# Nanobody substitutions against a DUF4326 domain-containing protein

The target, a DUF4326 domain-containing protein: MSERVQLRRARGWRKPEHTIIVSRPSRWGNPYPVRVYGRNQALRLYAEHLRQHPHVCSAIREELAGRNLACWCRLDEPCHADLLLCVARGIPLDALLDKPGEDEV

The starting nanobody, numbered sequentially rather than by an antibody scheme: QVQLVESGGGLVQAGGSLRLSCAASGFTLRDRHVAWFRRAPGKEREFVAAINPDGRSAFYTDSVKGRFTISRDHAKNTVSLQMNSLRPEDTAVYYCATFYTGEDDVYWGQGTRVTVSA

Every structure and binding outcome here was predicted by computation, not measured.

## Trial 1: tyrosine in place of His33, alanine in place of Val106

With Tyr33 and Ala106 in the binder, predicted binding worsened sharply. His33 had rested against target Tyr32, while Val106 grazed target Arg35 and Val36. The variant could not be placed reliably, and neither substitution can be blamed alone. The starting design remained the template, the best design so far and the basis for the next trial.

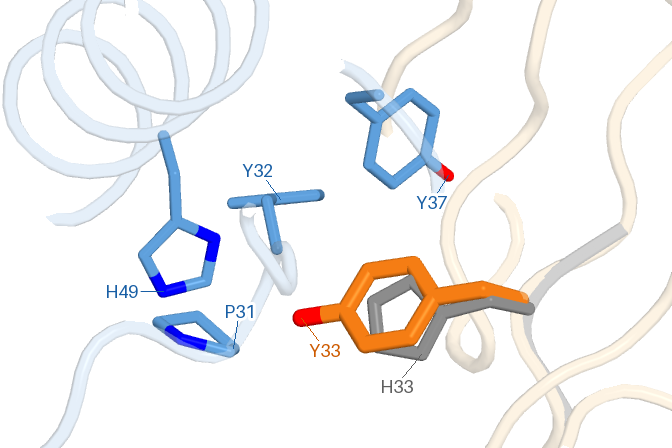
Tyrosine in place of His33, overlaid on the template's pose near target Tyr32 and His49, with the old side chain gray, the new one orange and target residues blue. Here and below, any dashes link polar atoms that lie close in one sampled model; a bond that most other predictions lack is treated as absent in the text.

## Trial 2: threonine in place of Phe59

Between Thr59 and the template, the predicted advantage went heavily to the template. Phe59 had lain against Leu45, Glu48 and Gln52 on a target helix, and no convincing complex emerged without it. A small, polar threonine probably could not cover the same surface as the ring.

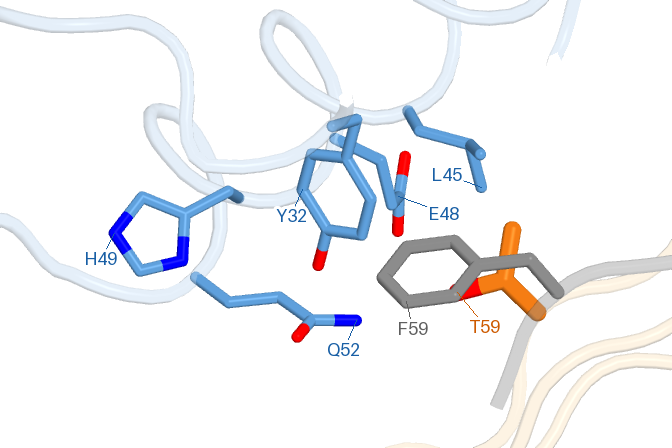
Threonine in place of Phe59, beside target Leu45, Glu48 and Gln52.

## Trial 3: threonine in place of both Ser57 and Ala58

The two threonines went in, and predicted affinity improved. Thr57 brushed target Gln52 and His53 as serine had, while Thr58 lost alanine's faint contact with Gln52. Elsewhere, binder Asn52 settled against target Tyr32, and binder Asp104 lost its salt bridge to target Arg35. These contacts do not clearly explain the gain. The variant became the template.

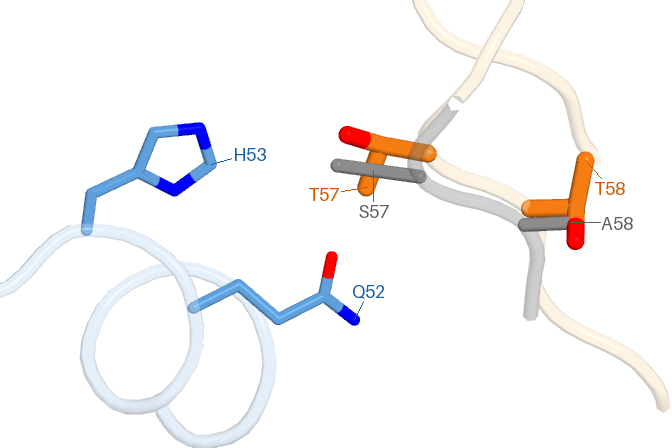
Threonine in place of Ser57 and Ala58, near target Gln52 and His53.

## Trial 4: leucine in place of Phe59, serine in place of Asp104

The Leu59 and Ser104 variant was expected to bind far more loosely than the template. Phe59 had pressed against target Tyr32, Leu45 and Glu48. Asp104, in the CDR3 loop, had formed a salt bridge with target Arg24 and leaned on Arg35. With both a ring and a charge gone, the variant had no dependable fit and was dropped.

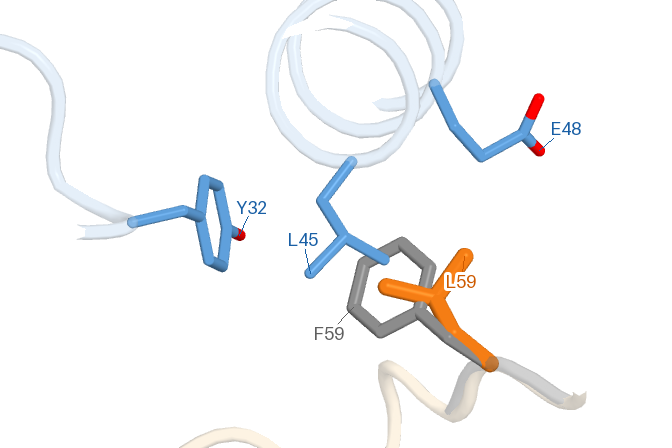
Leucine in place of Phe59, overlaid on the template's pose by target Tyr32, Leu45 and Glu48.

## Trial 5: leucine in place of both Phe59 and Glu103

Modelled binding with the two leucines fell steeply, leaving the geometry uncertain and the template unchanged. Glu103 had only skimmed target Pro33, so losing the ring against target Tyr32, Leu45 and Glu48 seems the likelier cause, though Leu59 was not tested alone.

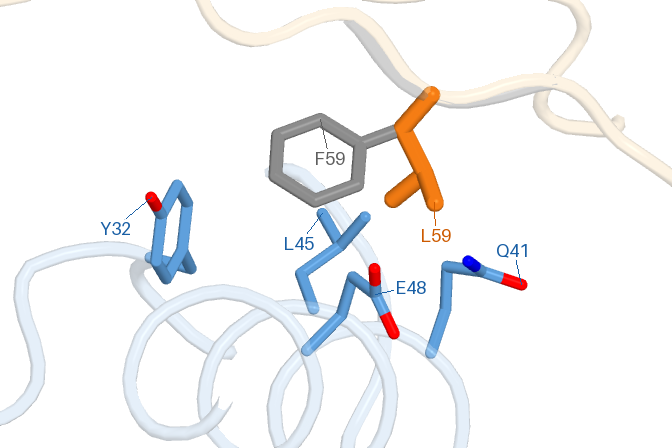
Leucine in place of Phe59, overlaid on the template's pose by target Tyr32, Gln41, Leu45 and Glu48.

## Trial 6: glutamine in place of Asp54, isoleucine in place of Gly102

Against Gln54 and Ile102, the template kept a large predicted lead. Asp54 had been at the edge of target His53, while Gly102 shared a backbone-to-backbone hydrogen bond with target Pro31. Glycine allows turns that isoleucine resists, so CDR3 may have been distorted, but the paired change gave no trustworthy structure to check.

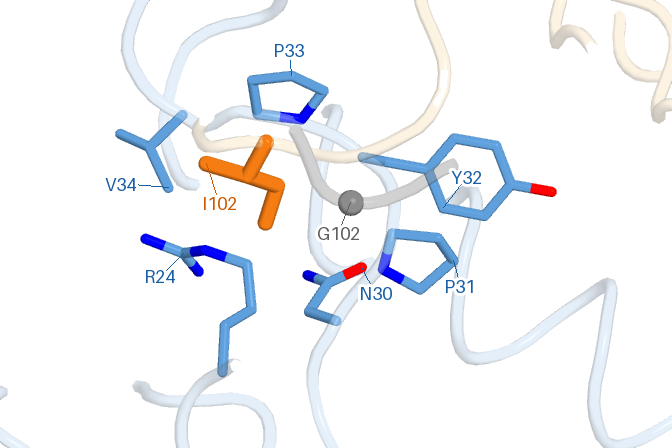
Isoleucine in place of Gly102, near target Arg24, Pro31 and Pro33.

## Trial 7: leucine in place of Asn52, valine in place of Phe59

Leu52 and Val59 came next, and computed affinity dropped sharply. Both positions lie in the binder's CDR2 and had met target Tyr32, Asn52 through a hydrogen bond and Phe59 through its ring. The replacements offered neither feature, which may explain why no clear binding mode appeared. The template stayed.

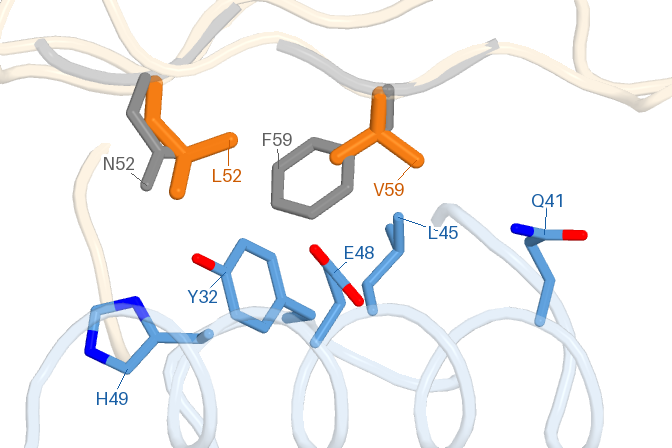
Leucine in place of Asn52 and valine in place of Phe59, overlaid on the template's pose near target Tyr32, Leu45 and His49.

## Trial 8: glycine in place of Phe59

Gly59 was predicted to bind much more weakly than the template and was set aside. Glycine left no side chain to meet target Tyr32, Leu45 and Glu48, and the binder's placement became uncertain. As with threonine, lost surface coverage is a plausible reason.

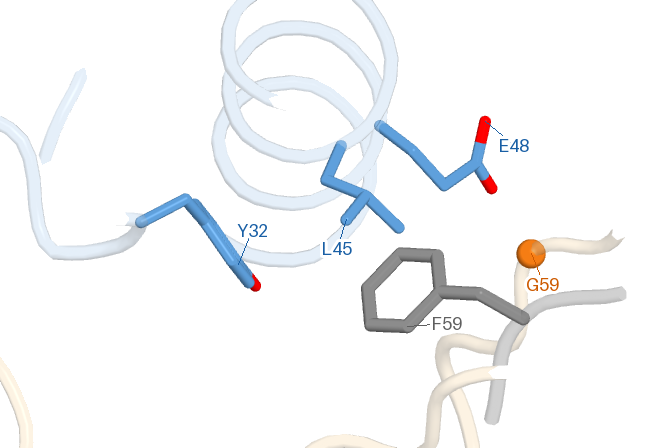
Glycine in place of Phe59, facing target Tyr32, Leu45 and Glu48.

## Trial 9: leucine in place of Asn52

Predicted binding with Leu52 alone worsened greatly, so the template stood. Leucine is close to asparagine in size, but its side chain cannot hydrogen-bond to target Tyr32. No reliable complex was found, suggesting that this spot depends on the amide's polarity or shape.

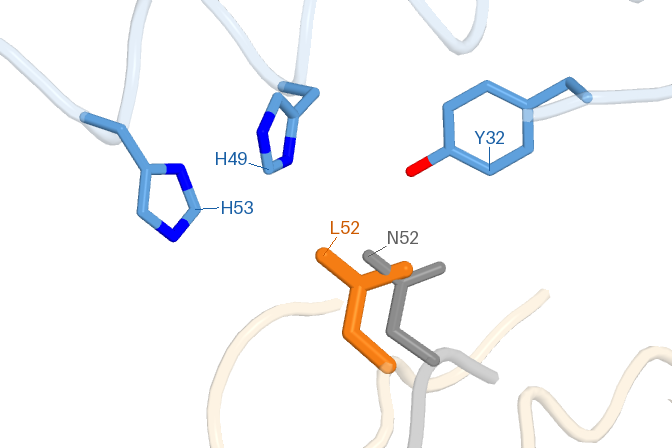
Leucine in place of Asn52, near target Tyr32, His49 and His53.

## Trial 10: tyrosine in place of Asn52, histidine in place of Phe99

Compared with Tyr52 and His99, the template remained far ahead in predicted binding. Asn52 had hydrogen-bonded to target Tyr32, and Phe99 had nestled among target Pro33, Val36 and Tyr37. Tyrosine may be too bulky for position 52, but two changes and an unresolved fit left the cause open.

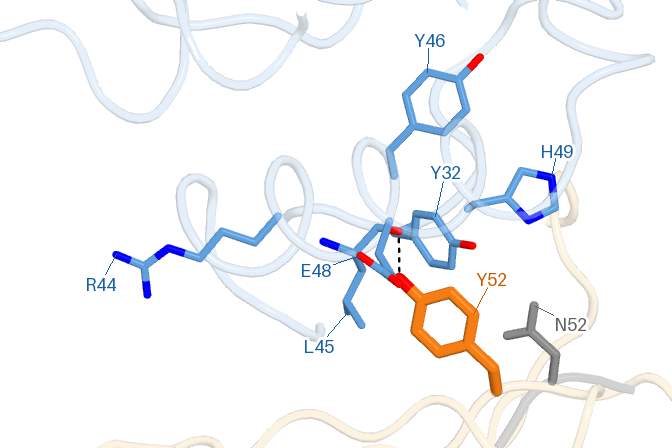
Tyrosine in place of Asn52, near target Tyr32, Leu45 and His49.

## Trial 11: leucine in place of Phe59, isoleucine in place of Gly102

Leu59 and Ile102 were combined, and expected affinity plunged. The pair removed the ring beside target Tyr32, Leu45 and Glu48, along with the glycine bonded to target Pro31. Either loss could account for the lack of a credible complex, and neither substitution was kept.

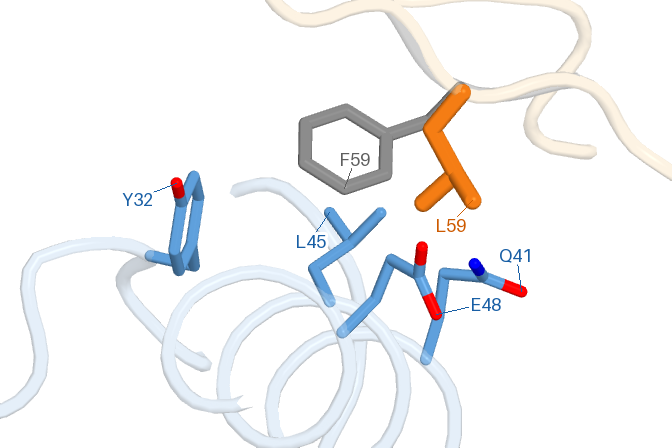
Leucine in place of Phe59, overlaid on the template's pose beside target Tyr32, Leu45 and Glu48.

## Trial 12: serine in place of both Thr101 and Glu103

The double serine variant was predicted to bind more tightly than the template, and replaced it. Ser101 touched target Pro31 more lightly than threonine had. Ser103 kept a glancing contact with target Pro33 and added one with Arg24. Smaller side chains may have let CDR3 settle more comfortably, though such faint contacts explain little.

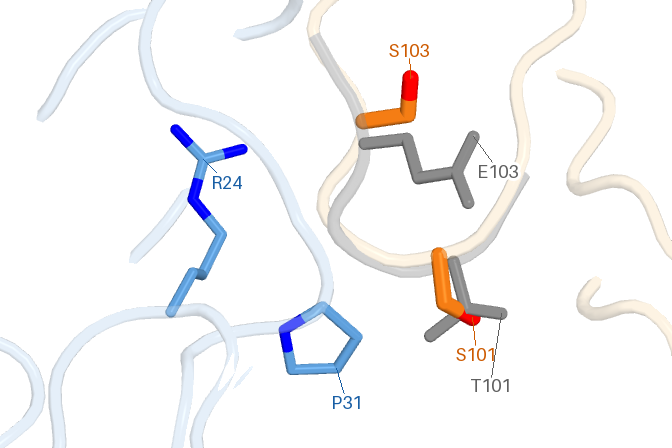
Serine in place of Thr101 and Glu103, near target Arg24 and Pro31.

## Trial 13: methionine in place of Ser103

Computed binding with Met103 worsened, and the template kept its serine. Both residues only grazed target Arg24 and Pro33, so the contacts offer no explanation beyond showing that the longer, greasier side chain found no new partner.

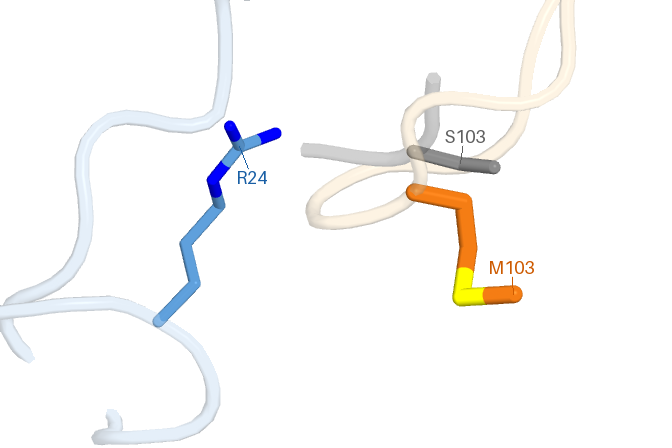
Methionine in place of Ser103, near target Arg24.

## Trial 14: proline in place of Thr57, arginine in place of Ser101

Set against Pro57 and Arg101, the template held a wide predicted advantage. By now its Thr57 lay against target His53 and hydrogen-bonded to it, while Ser101 brushed target Pro31. Proline would remove that hydroxyl and arginine might crowd CDR3, but the variant's position was too uncertain to tell what mattered.

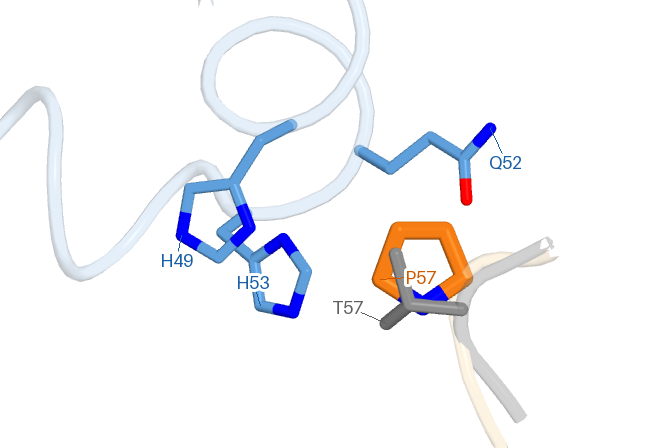
Proline in place of Thr57, near target His49, Gln52 and His53.

## Trial 15: tyrosine in place of His33, histidine in place of Asn52

Tyr33 and His52 went in together, and predicted affinity fell far below the template's. Both original residues had contacted target Tyr32, Asn52 with a hydrogen bond. Enlarging them may have crowded that ring. No well-defined complex emerged, and the pair was discarded.

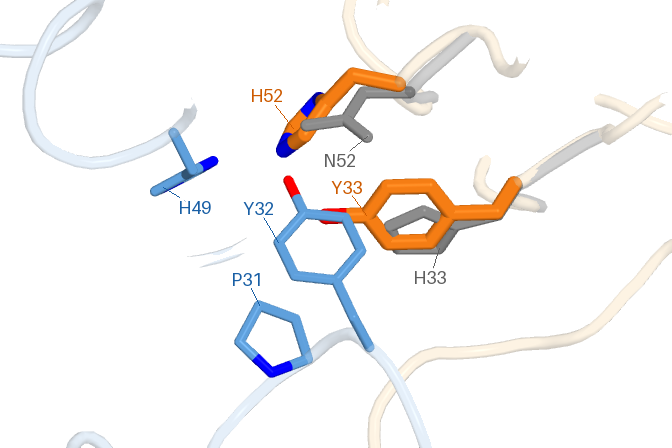
Tyrosine in place of His33 and histidine in place of Asn52, overlaid on the template's pose near target Pro31, Tyr32 and His49.

## Trial 16: histidine in place of Phe99

His99 alone was expected to bind more tightly than the template and was carried forward. It preserved phenylalanine's contacts with target Pro33, Val36 and Tyr37 and added a hydrogen bond to Tyr37, although binder Asn52 sat less snugly against target Tyr32. A flat ring with polar nitrogens probably suited this patch. In hindsight, the loss in trial 10 likely came from Tyr52 or from the combination.

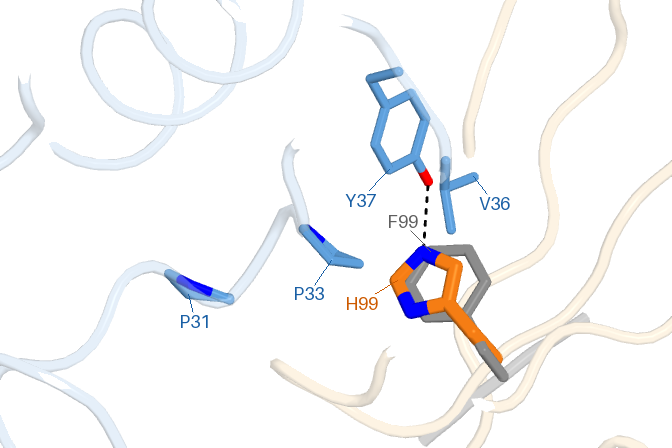
Histidine in place of Phe99, among target Pro33, Val36 and Tyr37.

## The resulting design

The best design in the series: QVQLVESGGGLVQAGGSLRLSCAASGFTLRDRHVAWFRRAPGKEREFVAAINPDGRTTFYTDSVKGRFTISRDHAKNTVSLQMNSLRPEDTAVYYCATHYSGSDDVYWGQGTRVTVSA

It carried Thr57, Thr58, His99, Ser101 and Ser103, and its predicted binding was far better than that of the starting design. Confidence in the modelled interface was moderate.

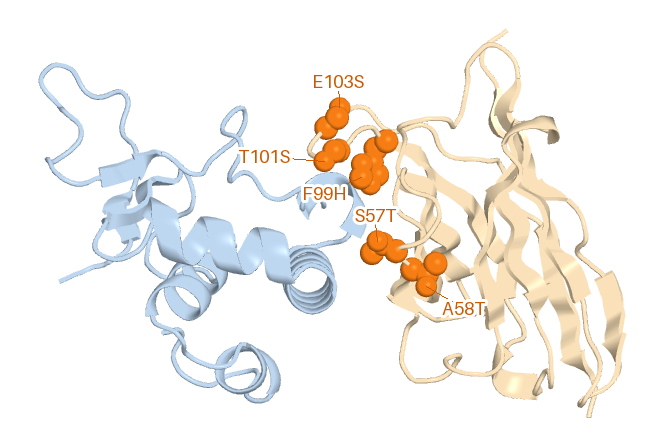
The final complex, with the target pale blue, the binder pale orange and side chains that differ from the start as orange spheres.

## What this target wants from a binder

The predictions favored rings against the target's helices. Binder Phe59 covered target Leu45, Glu48 and His49 as well as the loop residue Tyr32, and every variant that replaced it fared far worse. Binder Ala35, Phe37, Phe47 and His99 surrounded target Tyr37. Of these, only position 99 was varied, and it preferred histidine, a ring that can hydrogen-bond.

Along the target's loops, the models favored compact polar groups: binder His33 against target Tyr32, Asn52 hydrogen-bonded to target Tyr32 and nearby His49, and Thr57 bonded to target His53. The backbone of binder Thr58 also reached target Gln52. In CDR3, the Gly102 backbone bonded to target Pro31 and Arg24, acidic Asp104 paired with Arg24, and Val106 met target Val36. Serines at 101 and 103 were favored as a pair.

The predictions argue most directly against a small residue at binder position 59, leucine at 52 and, less strongly, methionine at 103. Enlarging His33 or Gly102, neutralizing Asp104 or putting proline at 57 also looked risky, though each was tried only alongside another substitution.